The surface covered by this antibody Fv was a largely helical patch, flanked by loops, on a nucleotidyltransferase domain-containing protein from Thalassospira. It mixed aromatic and aliphatic side chains with charged groups and exposed backbone. All structures and outcomes described here came from computation, and none was measured at the bench.

Target sequence: MDEEFDLELSSEEIENFDWSNVDWDIPLRGIPSEIQTDSIRAWAESEINIKAVYIYGSRLFQTHREQSDLDIAVMLDVAHEYAYPDFLLSRKAWSAQLNKLTKHKVHLQLAHPAASPEVWSYLLRGAGLAYQK

Starting antibody: VH: EVQLQQSGPELVKPGASVKMSCKASGYTSDDYLIHWNKQSHGKSLEWIGYILFATGYTGYNHKFKGKATLTVDKSSSTAYMDVRTLTSEDSAVYYCGRTYDGALYYWGQGTTLTVSS VL: DVLMTQTPLSLPVSLGDQASISCRSSQTLLHRNGNNYLEWYLQKPGQSPKLLIYKASNRASGVPDRFSGSGSGTDFTLKISRVEAEDLGVYYCFQFLQFPGTFGGGTKLEIK

The predicted pose of the binder on its target:
């Protein structure tokens, strides 16, 4: 049995989370050419625990304003129990690095269906895949 | 200015359950972890687990799976820990702590649990 | 689980002495970002623990500069340059770079 179900046995939030109904198929869209993904991919490859990087939100759908953040979600290759704590160790530094690489104000989030369900719901409406390990 | 106020001492019989609370006050973002730690008399601290305050997502030390359950109530800014099937080995002081910049800057005053027949 | 070994278990001192406390981890606490995720806490008698040092060497707000942390990888040291009465209590190291979080066994700093 996958370790992900052990989390469900030990927490009210985990016990209520239906892993069997998680939609893991994020609908992929093309990333606008103004978002330079080569720099994002190189950055993600240098980070051992990044499994995927998604672009989402208004800049992906080109409904943004000039001041809009660039919404980026990272999926980590770590145990579910530790994904959010591990993300928090790097979030500030990663945001600063991505701001420089993309020349936007990056709004960095964790792509995780249980720990960040609102973000996950946005990804399911369409995301650009900038990197996959 | 962030303060964590824990519920008062508990004296309970073996086999029962107890629910203790940790109320946060002062301004903070919702994107933080509440950690829970156990300290048996005269012993070191043991890490029980964390709860992500914003979503209720948890991670537990395997030693406490099935023993402790962490929850949050965002409307009252309160985290809870249930400890079930109590034995004398559960007698301890239990601390909640809130992280800032990855470290436990803020600690509650502790809740003393005594399990006695 | 990462084993955190503190030595000594008890450290009797006179006021004004220098004190040195060791914490050794069974796995590296050095993250790829260059930080060592090792924390030191002081628990004074009858009180909750208080953060002293984070990321191995950074003093928490309000901690006197007589406290210093050092080390990297698996070996870490907390030094107190001149012990004062308010420094007495039990010192714990802690890591949460690896899951689950683990504390050291503690070092009691006491008057000899």
């Amino acid at each position: 049995m996958d370790e992900e179900f052990d989390l469900e046995l030990s927490s009210e939030e985990i016990e209520n989370f239906d892993w069997s109904n998680v939609d893991w198929d994020i609908p992929l869209r093309g990333i606008p050419s103004e978002i330079q993904t080569d720099s994002i991919r190189a950055w993600a490859e240098s980070e051992i625990n990044i499994k995927a990087v998604y672009i989402y939100g208004s800049r992906l759908f080109q409904t943004h304003r000039e001041q809009s953040d660039l919404d980026i979600a990272v999926m980590l290759d770590v145990a579910h129990e530790y994904a959010y704590p591990d993300f928090l160790l790097s979030r500030k530094a990663w945001s600063a690095q991505l701001n420089k690489l993309t020349k936007h104000k990056v709004h960095l989030q964790l792509a995780h269906p249980a720990a960040s369900p609102e973000v996950w719901s946005y990804l399911l409406r369409g995301a650009g895949l900038a990197y996959q390990k | 200015e962030v303060q964590l106020q824990q519920s008062g001492p508990e004296l309970v019989k073996p086999g029962a359950s107890v629910k203790m609370s940790c109320k946060a006050s002062g301004y903070t973002s919702d994107d933080y972890l509440i950690h829970w730690n156990k300290q048996s008399h005269g012993k070191s601290l043991e890490w029980i687990g964390y709860i992500l305050f914003a979503t209720g997502y948890t991670g537990y030390n395997h030693k406490f799976k099935g023993k402790a359950t962490l929850t949050v109530d965002k409307s009252s800014s309160t985290a809870y820990m249930d400890v079930r099937t109590l034995t004398s080995e559960d007698s301890a002081v239990y601390y909640c702590g809130r992280t800032y910049d990855g470290a436990l800057y803020y600690w509650g005053q502790g809740t003393t649990l005594t399990v006695s027949s | 689980d990462v084993l955190m070994t503190q030595t000594p278990l008890s450290l009797p001192v006179s006021l004004g002495d220098q004190a040195s406390i060791s914490c050794r981890s069974s796995q590296t606490l050095l993250h790829r970002n260059g930080n060592n995720y090792l924390e030191w806490y002081l628990q004074k008698p009858g009180q909750s623990p208080k953060l002293l040092i984070y990321k191995a060497s950074n003093r928490a707000s309000g901690v006197p500069d007589r406290f210093s942390g050092s080390g990297s990888g698996t070996d870490f040291t907390l030094k107190i340059s001149r012990v004062e009465a308010e420094d007495l209590g039990v010192y714990y190291c802690f890591q949460f770079l690896q899951f689950p979080g683990t504390f050291g066994g503690g070092t009691k700093l006491e008057i000899k």

Residues are numbered sequentially along each chain, without an antibody numbering scheme. At the start, heavy-chain Leu33, Tyr50 and Leu52 lay against the target's Tyr84, Pro85 and Leu88, while heavy-chain Tyr57 reached the loop holding His112, Ala114 and Ala115. The light chain gathered around the target's Tyr82 and Leu89. Each design was compared with the parent sequence, meaning the best one found up to that point.

The first design put valine in place of heavy-chain Tyr57, in CDR-H2, and aspartate in place of light-chain His31, in CDR-L1. Predicted affinity fell sharply, and the parent sequence stayed. The tyrosine had rested against the target's Ile14, His112, Ala114 and Ala115 and hydrogen-bonded to the backbone of His80, whereas the histidine only grazed Ser90. The variant could not be placed reliably on the target. Valine lacks both the reach and the hydroxyl of tyrosine, a plausible cause, although the aspartate may have contributed.

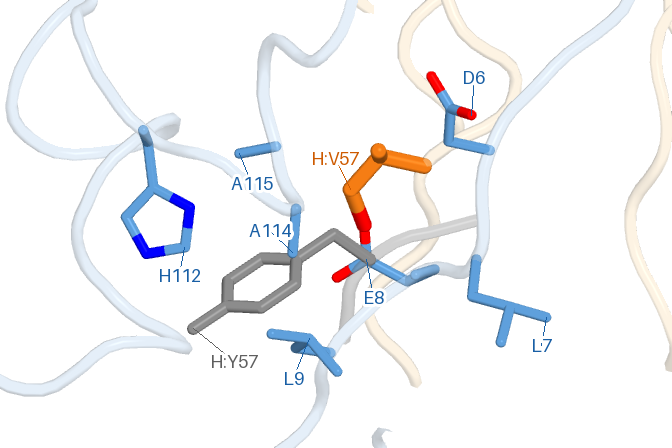
Valine in place of heavy-chain Tyr57 near the target's Leu9, His112, Ala114 and Ala115, with the old side chain gray, the new one orange and target residues blue. Only one of the repeated predictions is pictured each time, with dashes for its possible hydrogen bonds; the description keeps to bonds found in a majority of the models.

Serine in place of heavy-chain Gly56, with asparagine in place of heavy-chain Gly59, left predicted affinity essentially unchanged. These CDR-H2 glycines had brushed the target's Ser11 and Glu81, respectively. The serine found no lasting partner, while the asparagine lay against Glu81 and hydrogen-bonded to its backbone. Light-chain Phe99 lost contact with the target's Tyr82, perhaps offsetting that gain. Neither change was kept.

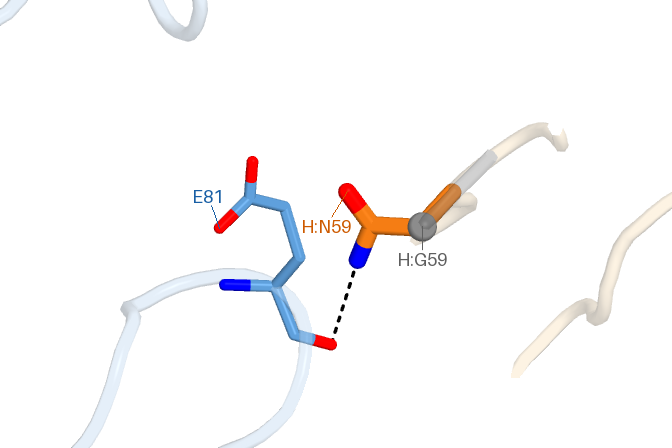
Asparagine in place of heavy-chain Gly59, beside the target's Glu81.

A design with asparagine in place of heavy-chain Gly102 and histidine in place of light-chain Gln98 was a better predicted binder, and it became the parent sequence. The CDR-H3 glycine had made no consistent contact, but asparagine reached the target's Leu89 and hydrogen-bonded to the backbone of Leu88. Light-chain position 98 only skimmed the target's Tyr82 with either side chain. Light-chain Arg32 also gained a salt bridge to the target's Glu47. The new contacts pointed to the asparagine as the likelier contributor.

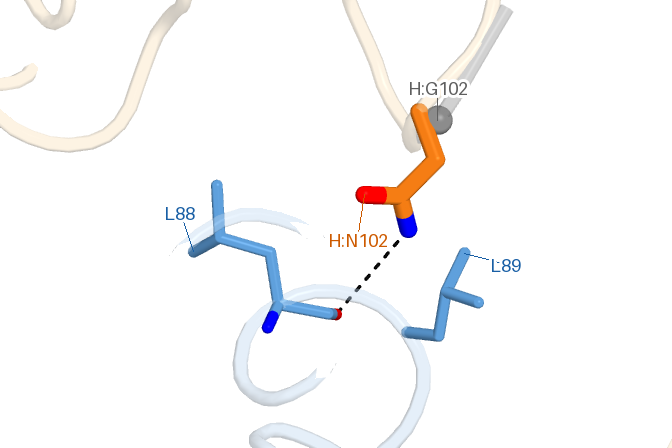
Asparagine in place of heavy-chain Gly102, with the target's Leu88 and Leu89.

Next came phenylalanine in place of heavy-chain Asn102 and glutamine in place of light-chain His98, which made no appreciable difference to predicted affinity and were not retained. The ring gave up the backbone hydrogen bond but covered the target's Pro85 and Leu89, and the glutamine remained marginal. A salt bridge from heavy-chain Asp101 to the target's Lys92 disappeared. This design differed from the starting antibody only at heavy-chain position 102, suggesting that filling the space beside Leu89 helped, whether with an amide or a ring.

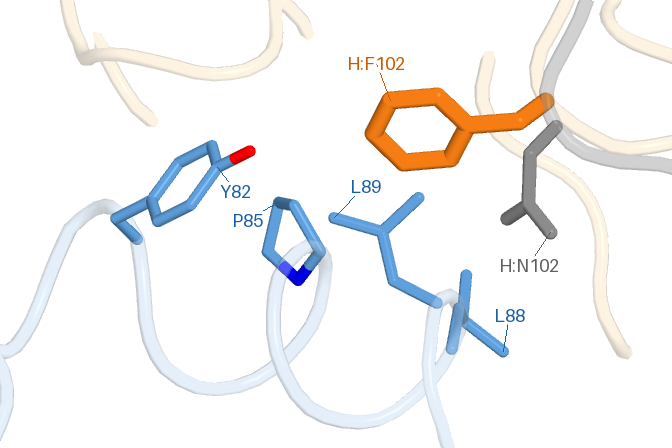
Phenylalanine in place of heavy-chain Asn102, among the target's Tyr82, Pro85, Leu88 and Leu89.

Tyrosine in place of heavy-chain Thr55, tryptophan in place of heavy-chain Tyr57 and phenylalanine in place of heavy-chain Thr58 were together predicted to destabilize the complex severely, so all were dropped. The tryptophan kept the old tyrosine's contacts and added the target's Phe17 and Trp19. The new tyrosine exchanged threonine's hydrogen bond to the Ala115 backbone for one to the target's Glu118, and the phenylalanine just reached Glu81. Elsewhere, contacts with the target's Leu88 and Glu47 were lost. These shifts did not readily explain so large a fall, though CDR-H2 may have been overcrowded.

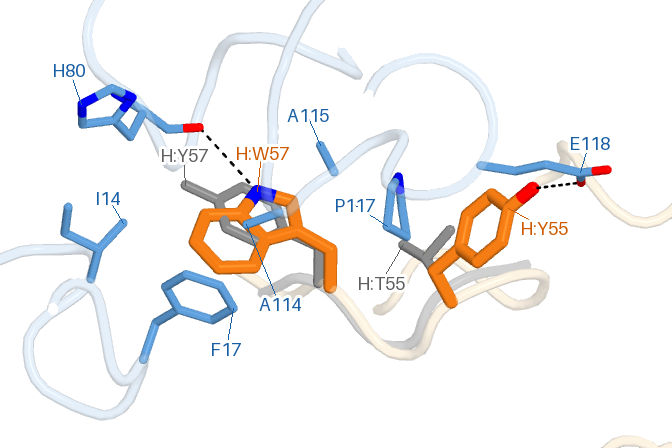
Tryptophan in place of heavy-chain Tyr57 and tyrosine in place of heavy-chain Thr55, near the target's Ile14, Phe17, His80, Ala115, Pro117 and Glu118.

With tryptophan in place of heavy-chain Leu33, serine in place of heavy-chain Tyr50 and isoleucine in place of heavy-chain Tyr57, the antibody was a far poorer predicted binder. Leu33 had fitted against the target's Pro85 and Leu88, and the tyrosines had hydrogen-bonded to the backbone at Glu81 and His80. No dependable binding arrangement emerged. Removing both tyrosines while enlarging a central side chain probably disrupted the core, but the blame could not be divided. The parent sequence stood.

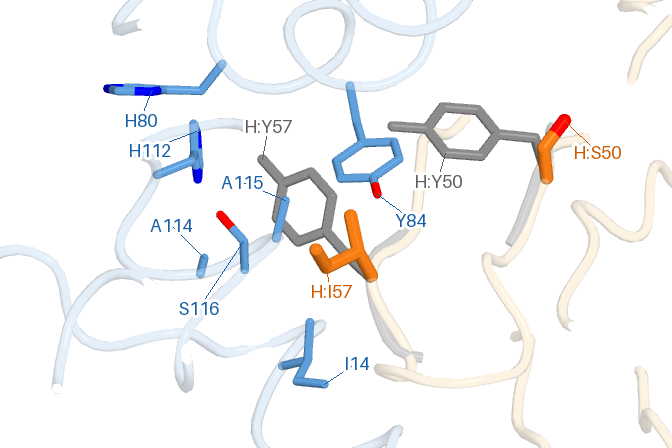
Isoleucine in place of heavy-chain Tyr57 and serine in place of heavy-chain Tyr50, overlaid on the parent's pose near the target's Ile14, His80, Tyr84 and Ala115.

Threonine in place of heavy-chain Asp30, valine in place of light-chain Leu38 and valine in place of light-chain Leu97 raised predicted affinity, and all were carried forward. The first two positions had no stable target contact before or after, and position 97 kept its backbone hydrogen bond to the target's Tyr82. The gains appeared in CDR-L1, where light-chain His31 hydrogen-bonded to the target's Asp86, and light-chain Asn33 and Tyr37 to the backbone of Leu89. The smaller valines may have let this loop settle against the helix, even as heavy-chain Lys65 lost a salt bridge to the target's Glu81.

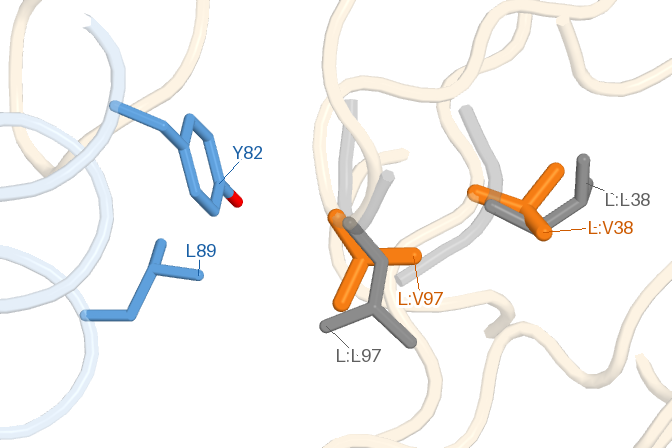
Valine in place of light-chain Leu97 and of light-chain Leu38, with the target's Tyr82 and Leu89.

Phenylalanine in place of light-chain His31 and lysine in place of light-chain Val97 brought a steep fall in predicted affinity and were discarded. Histidine had bonded to the target's Asp86 and leaned on Leu89, but phenylalanine, with no polar atoms in its ring, only grazed Asp86 and Ser90. The lysine lost the backbone hydrogen bond to Tyr82. Either loss could have loosened the light chain's hold.

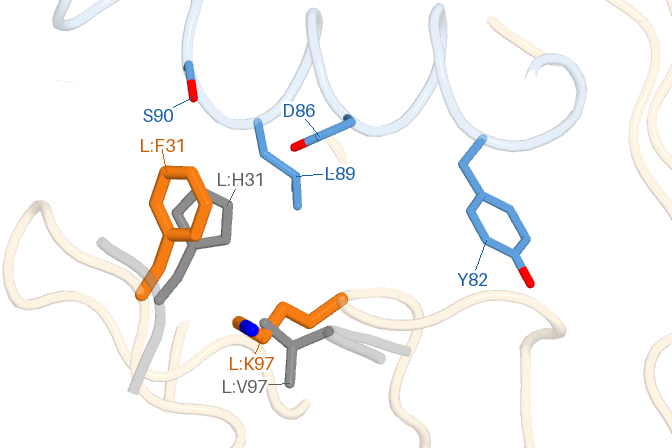
Phenylalanine in place of light-chain His31 and lysine in place of light-chain Val97, near the target's Tyr82, Asp86, Leu89 and Ser90.

The design carrying isoleucine in place of heavy-chain Leu52 and leucine in place of light-chain Val97 was a poorer predicted binder, leaving the parent sequence as it was. Isoleucine retained the target's Tyr84 and added Ala115, although heavy-chain Tyr57 slipped off the target's Ile14. Leucine preserved the backbone bond to Tyr82, yet light-chain His31 no longer bonded to Asp86. That bond had appeared when valine arrived at position 97, hinting at an indirect link.

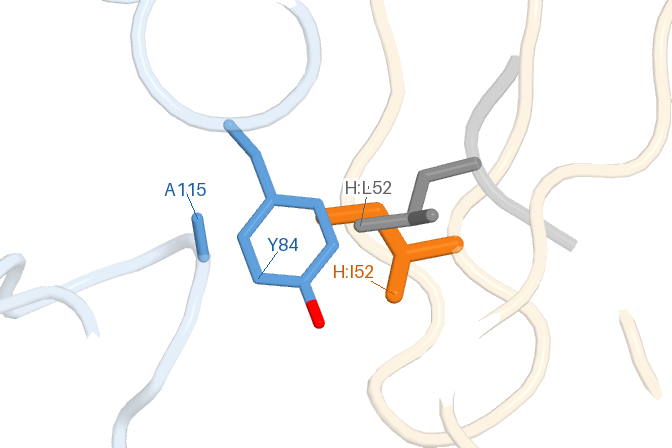
Isoleucine in place of heavy-chain Leu52, beside the target's Tyr84 and Ala115.

Isoleucine in place of heavy-chain Leu52, now paired with proline in place of light-chain Arg32, was predicted to stabilize the complex, and this became the parent sequence. Arginine's salt bridges to the target's Glu47 and Asp86 gave way to a nonpolar contact between proline and Ile48. Isoleucine again spanned Tyr84 and Ala115. The antibody shifted on the target, heavy-chain Gly56 gained a backbone hydrogen bond to Asn16, and heavy-chain Lys65 recovered its salt bridge to Glu81. Proline may have stiffened CDR-L1 in a useful shape, and exposed salt bridges often contribute little because water competes for them.

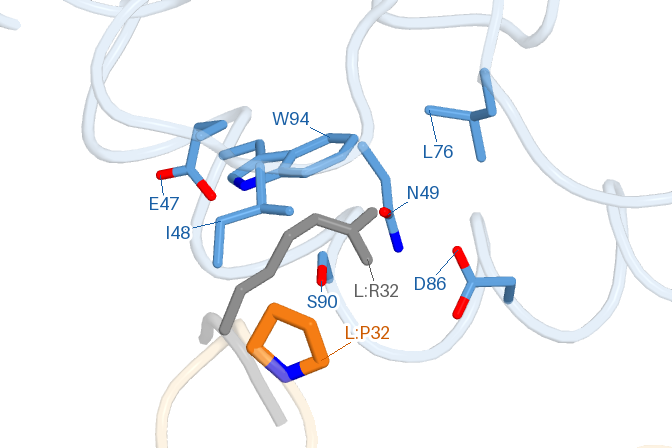
Proline in place of light-chain Arg32, near the target's Glu47, Ile48, Asn49 and Asp86.

Predicted affinity dropped heavily with phenylalanine in place of heavy-chain Thr55 and serine in place of heavy-chain Tyr57, and neither was kept. The old side chains had hydrogen-bonded to the target's backbone at Ala115 and His80, and neither replacement held any consistent contact. The antibody moved, losing its links to Asn16 and Glu81 as well. This supported the idea that the threonine and tyrosine anchored CDR-H2.

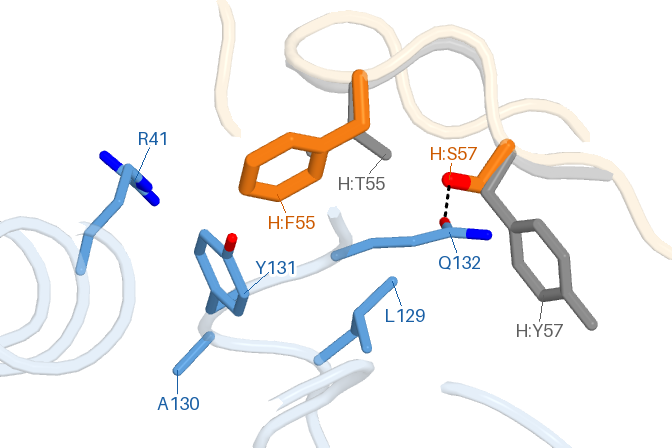
Serine in place of heavy-chain Tyr57 and phenylalanine in place of heavy-chain Thr55, with the parent antibody overlaid on the new pose near the target's Arg41, Leu129, Tyr131 and Gln132.

Arginine in place of light-chain Pro32 and methionine in place of light-chain Val97 were predicted to destabilize the complex, so the parent sequence remained. Arginine traded the Ile48 contact for a salt bridge to the target's Glu47, and methionine kept the backbone bond to Tyr82. However, light-chain His31 and Asn33 lost their hydrogen bonds to Asp86 and Ser90, and heavy-chain Gly56 lost its bond to Asn16. Once again, a longer side chain at position 97 coincided with a less engaged CDR-L1, though the arginine could also have been responsible.

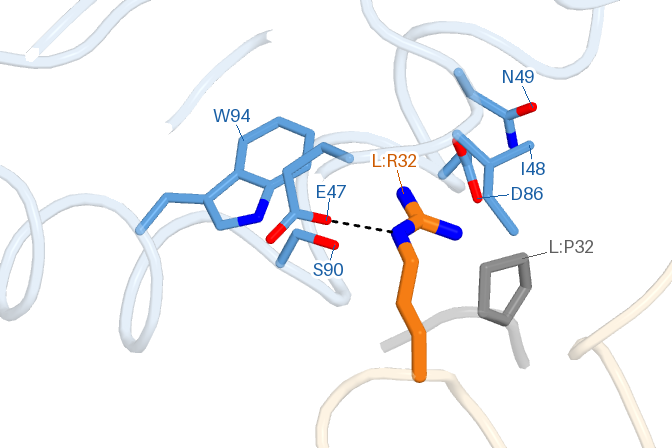
Arginine in place of light-chain Pro32, near the target's Glu47, Ile48, Asp86 and Ser90.

Another design combined phenylalanine in place of heavy-chain Leu33, asparagine in place of heavy-chain Gly59 and leucine in place of heavy-chain Asn102. It was a much poorer predicted binder and was set aside. Leu33 had nestled among the target's Tyr84, Pro85 and Leu88, Asn102 had bonded to the Leu88 backbone, and Gly59 had skimmed Glu81. The variant's position on the target was uncertain. Since asparagine at 59 and a nonpolar residue at 102 had each been tolerated earlier, crowding at position 33 was the leading suspect.

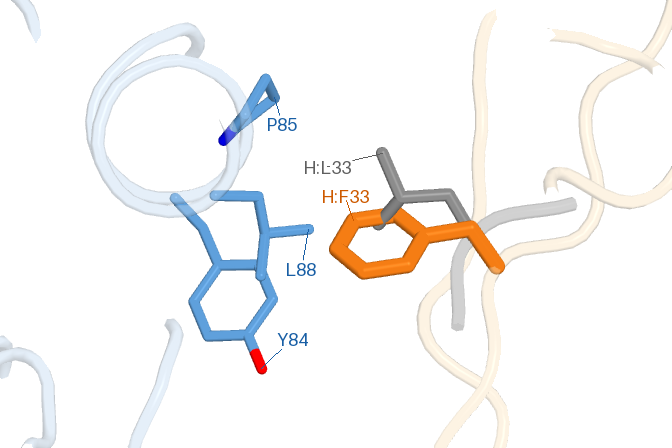
Phenylalanine in place of heavy-chain Leu33, overlaid on the parent's pose beside the target's Tyr84, Pro85 and Leu88.

Glutamine in place of heavy-chain Thr58 and valine in place of heavy-chain Ala103 lowered predicted affinity and were not adopted. Threonine had rested on the target's Asn16, whereas glutamine made no lasting contact, and heavy-chain Gly56 also lost its bond to Asn16. Position 103 stayed clear of the target. A regained salt bridge from heavy-chain Asp101 to the target's Lys92 apparently did not compensate.

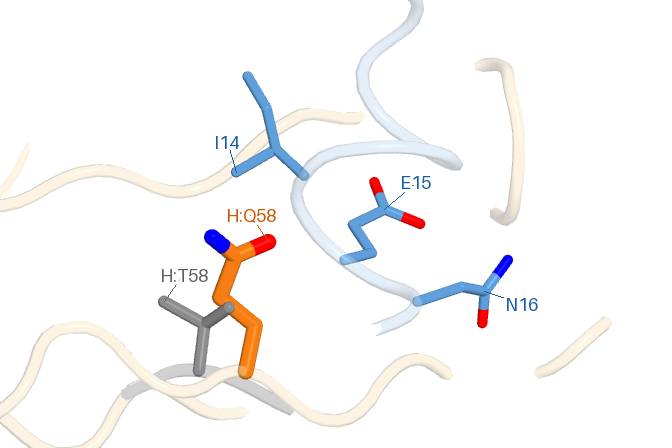
Glutamine in place of heavy-chain Thr58, near the target's Ile14, Glu15 and Asn16.

Histidine in place of heavy-chain Leu33, alanine in place of heavy-chain Gly59 and tyrosine in place of light-chain His31 were predicted to destabilize the complex greatly, and the parent sequence was retained. No trustworthy placement was found. The changes put a polar ring where leucine had met the nonpolar patch around the target's Pro85, added a methyl group near Glu81 and enlarged the side chain that had bonded to Asp86. The first and last seemed the likelier causes.

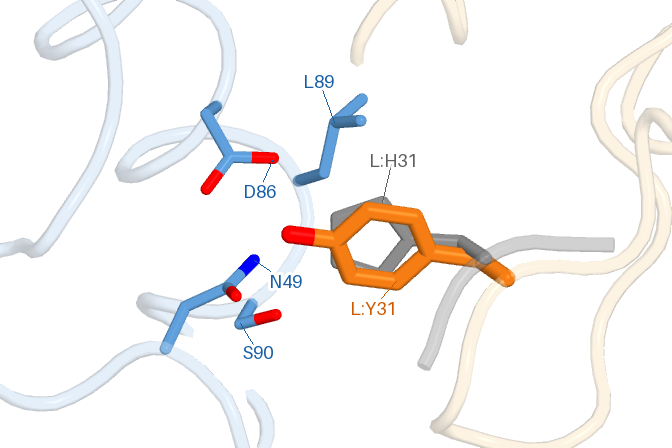
Tyrosine in place of light-chain His31, overlaid on the parent's pose near the target's Asn49, Asp86, Leu89 and Ser90.

Phenylalanine in place of heavy-chain Tyr50 and tyrosine in place of light-chain Val97 gave a far poorer predicted binder, which was also dropped. Tyr50 had lain against the target's Glu81 and Pro85 and bonded to the Glu81 backbone, while Val97 had bonded to Tyr82 through its own backbone. The variant had no well-defined binding arrangement. Losing the hydroxyl could have mattered, but so could the added bulk at position 97.

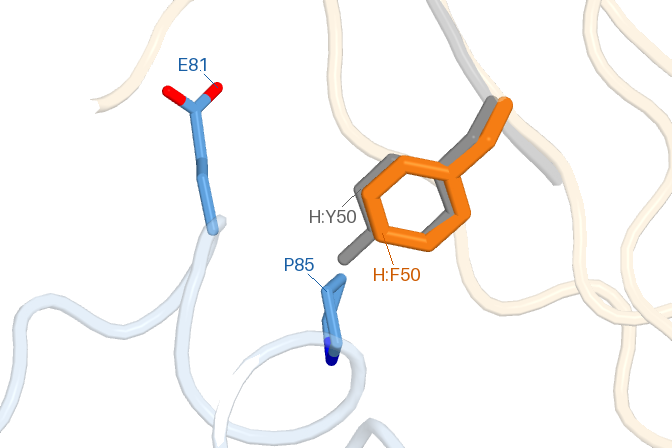
Phenylalanine in place of heavy-chain Tyr50, overlaid on the parent's pose beside the target's Glu81 and Pro85.

The best design overall was the one that introduced light-chain Pro32. It also carried heavy-chain Thr30, Ile52 and Asn102 and light-chain Val38, Val97 and His98. It was a far better predicted binder than the starting antibody, with a confidently modelled interface.

Final antibody: VH: EVQLQQSGPELVKPGASVKMSCKASGYTSTDYLIHWNKQSHGKSLEWIGYIIFATGYTGYNHKFKGKATLTVDKSSSTAYMDVRTLTSEDSAVYYCGRTYDNALYYWGQGTTLTVSS VL: DVLMTQTPLSLPVSLGDQASISCRSSQTLLHPNGNNYVEWYLQKPGQSPKLLIYKASNRASGVPDRFSGSGSGTDFTLKISRVEAEDLGVYYCFQFVHFPGTFGGGTKLEIK

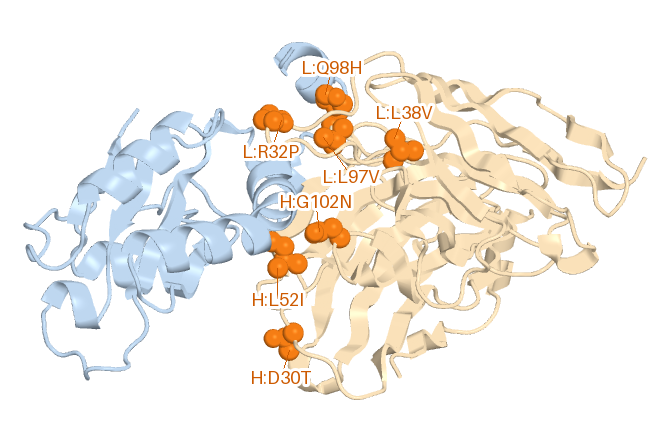
The whole final complex, with the target pale blue, the antibody pale orange and side chains that differ from the start shown as orange spheres.

The predictions favored a binder that covered the target's helical stretch from His80 to Arg91 with closely fitted side chains and hydrogen bonds to its backbone. In the heavy chain, this meant tyrosines at 50 and 57 for the backbone of Glu81 and His80, leucine at 33 and isoleucine at 52 around Tyr84, and compact threonines at 55 and 58 near Ala115 and Asn16. Position 102 suited asparagine or phenylalanine beside Leu89, and Asp31 supplied a charge for Arg91. In the light chain, the favored set was histidine at 31 for Asp86, proline at 32 against Ile48, tyrosine at 37 on Leu89, and a small valine at 97 between the phenylalanines that met Tyr82.

The predictions disfavored rings at heavy-chain 33 or 55, replacement of either heavy-chain tyrosine or of light-chain His31, and larger side chains at light-chain 97. Because these changes always came with others, each remained an inference. Extra contact area or another salt bridge did not by itself signal a better predicted binder.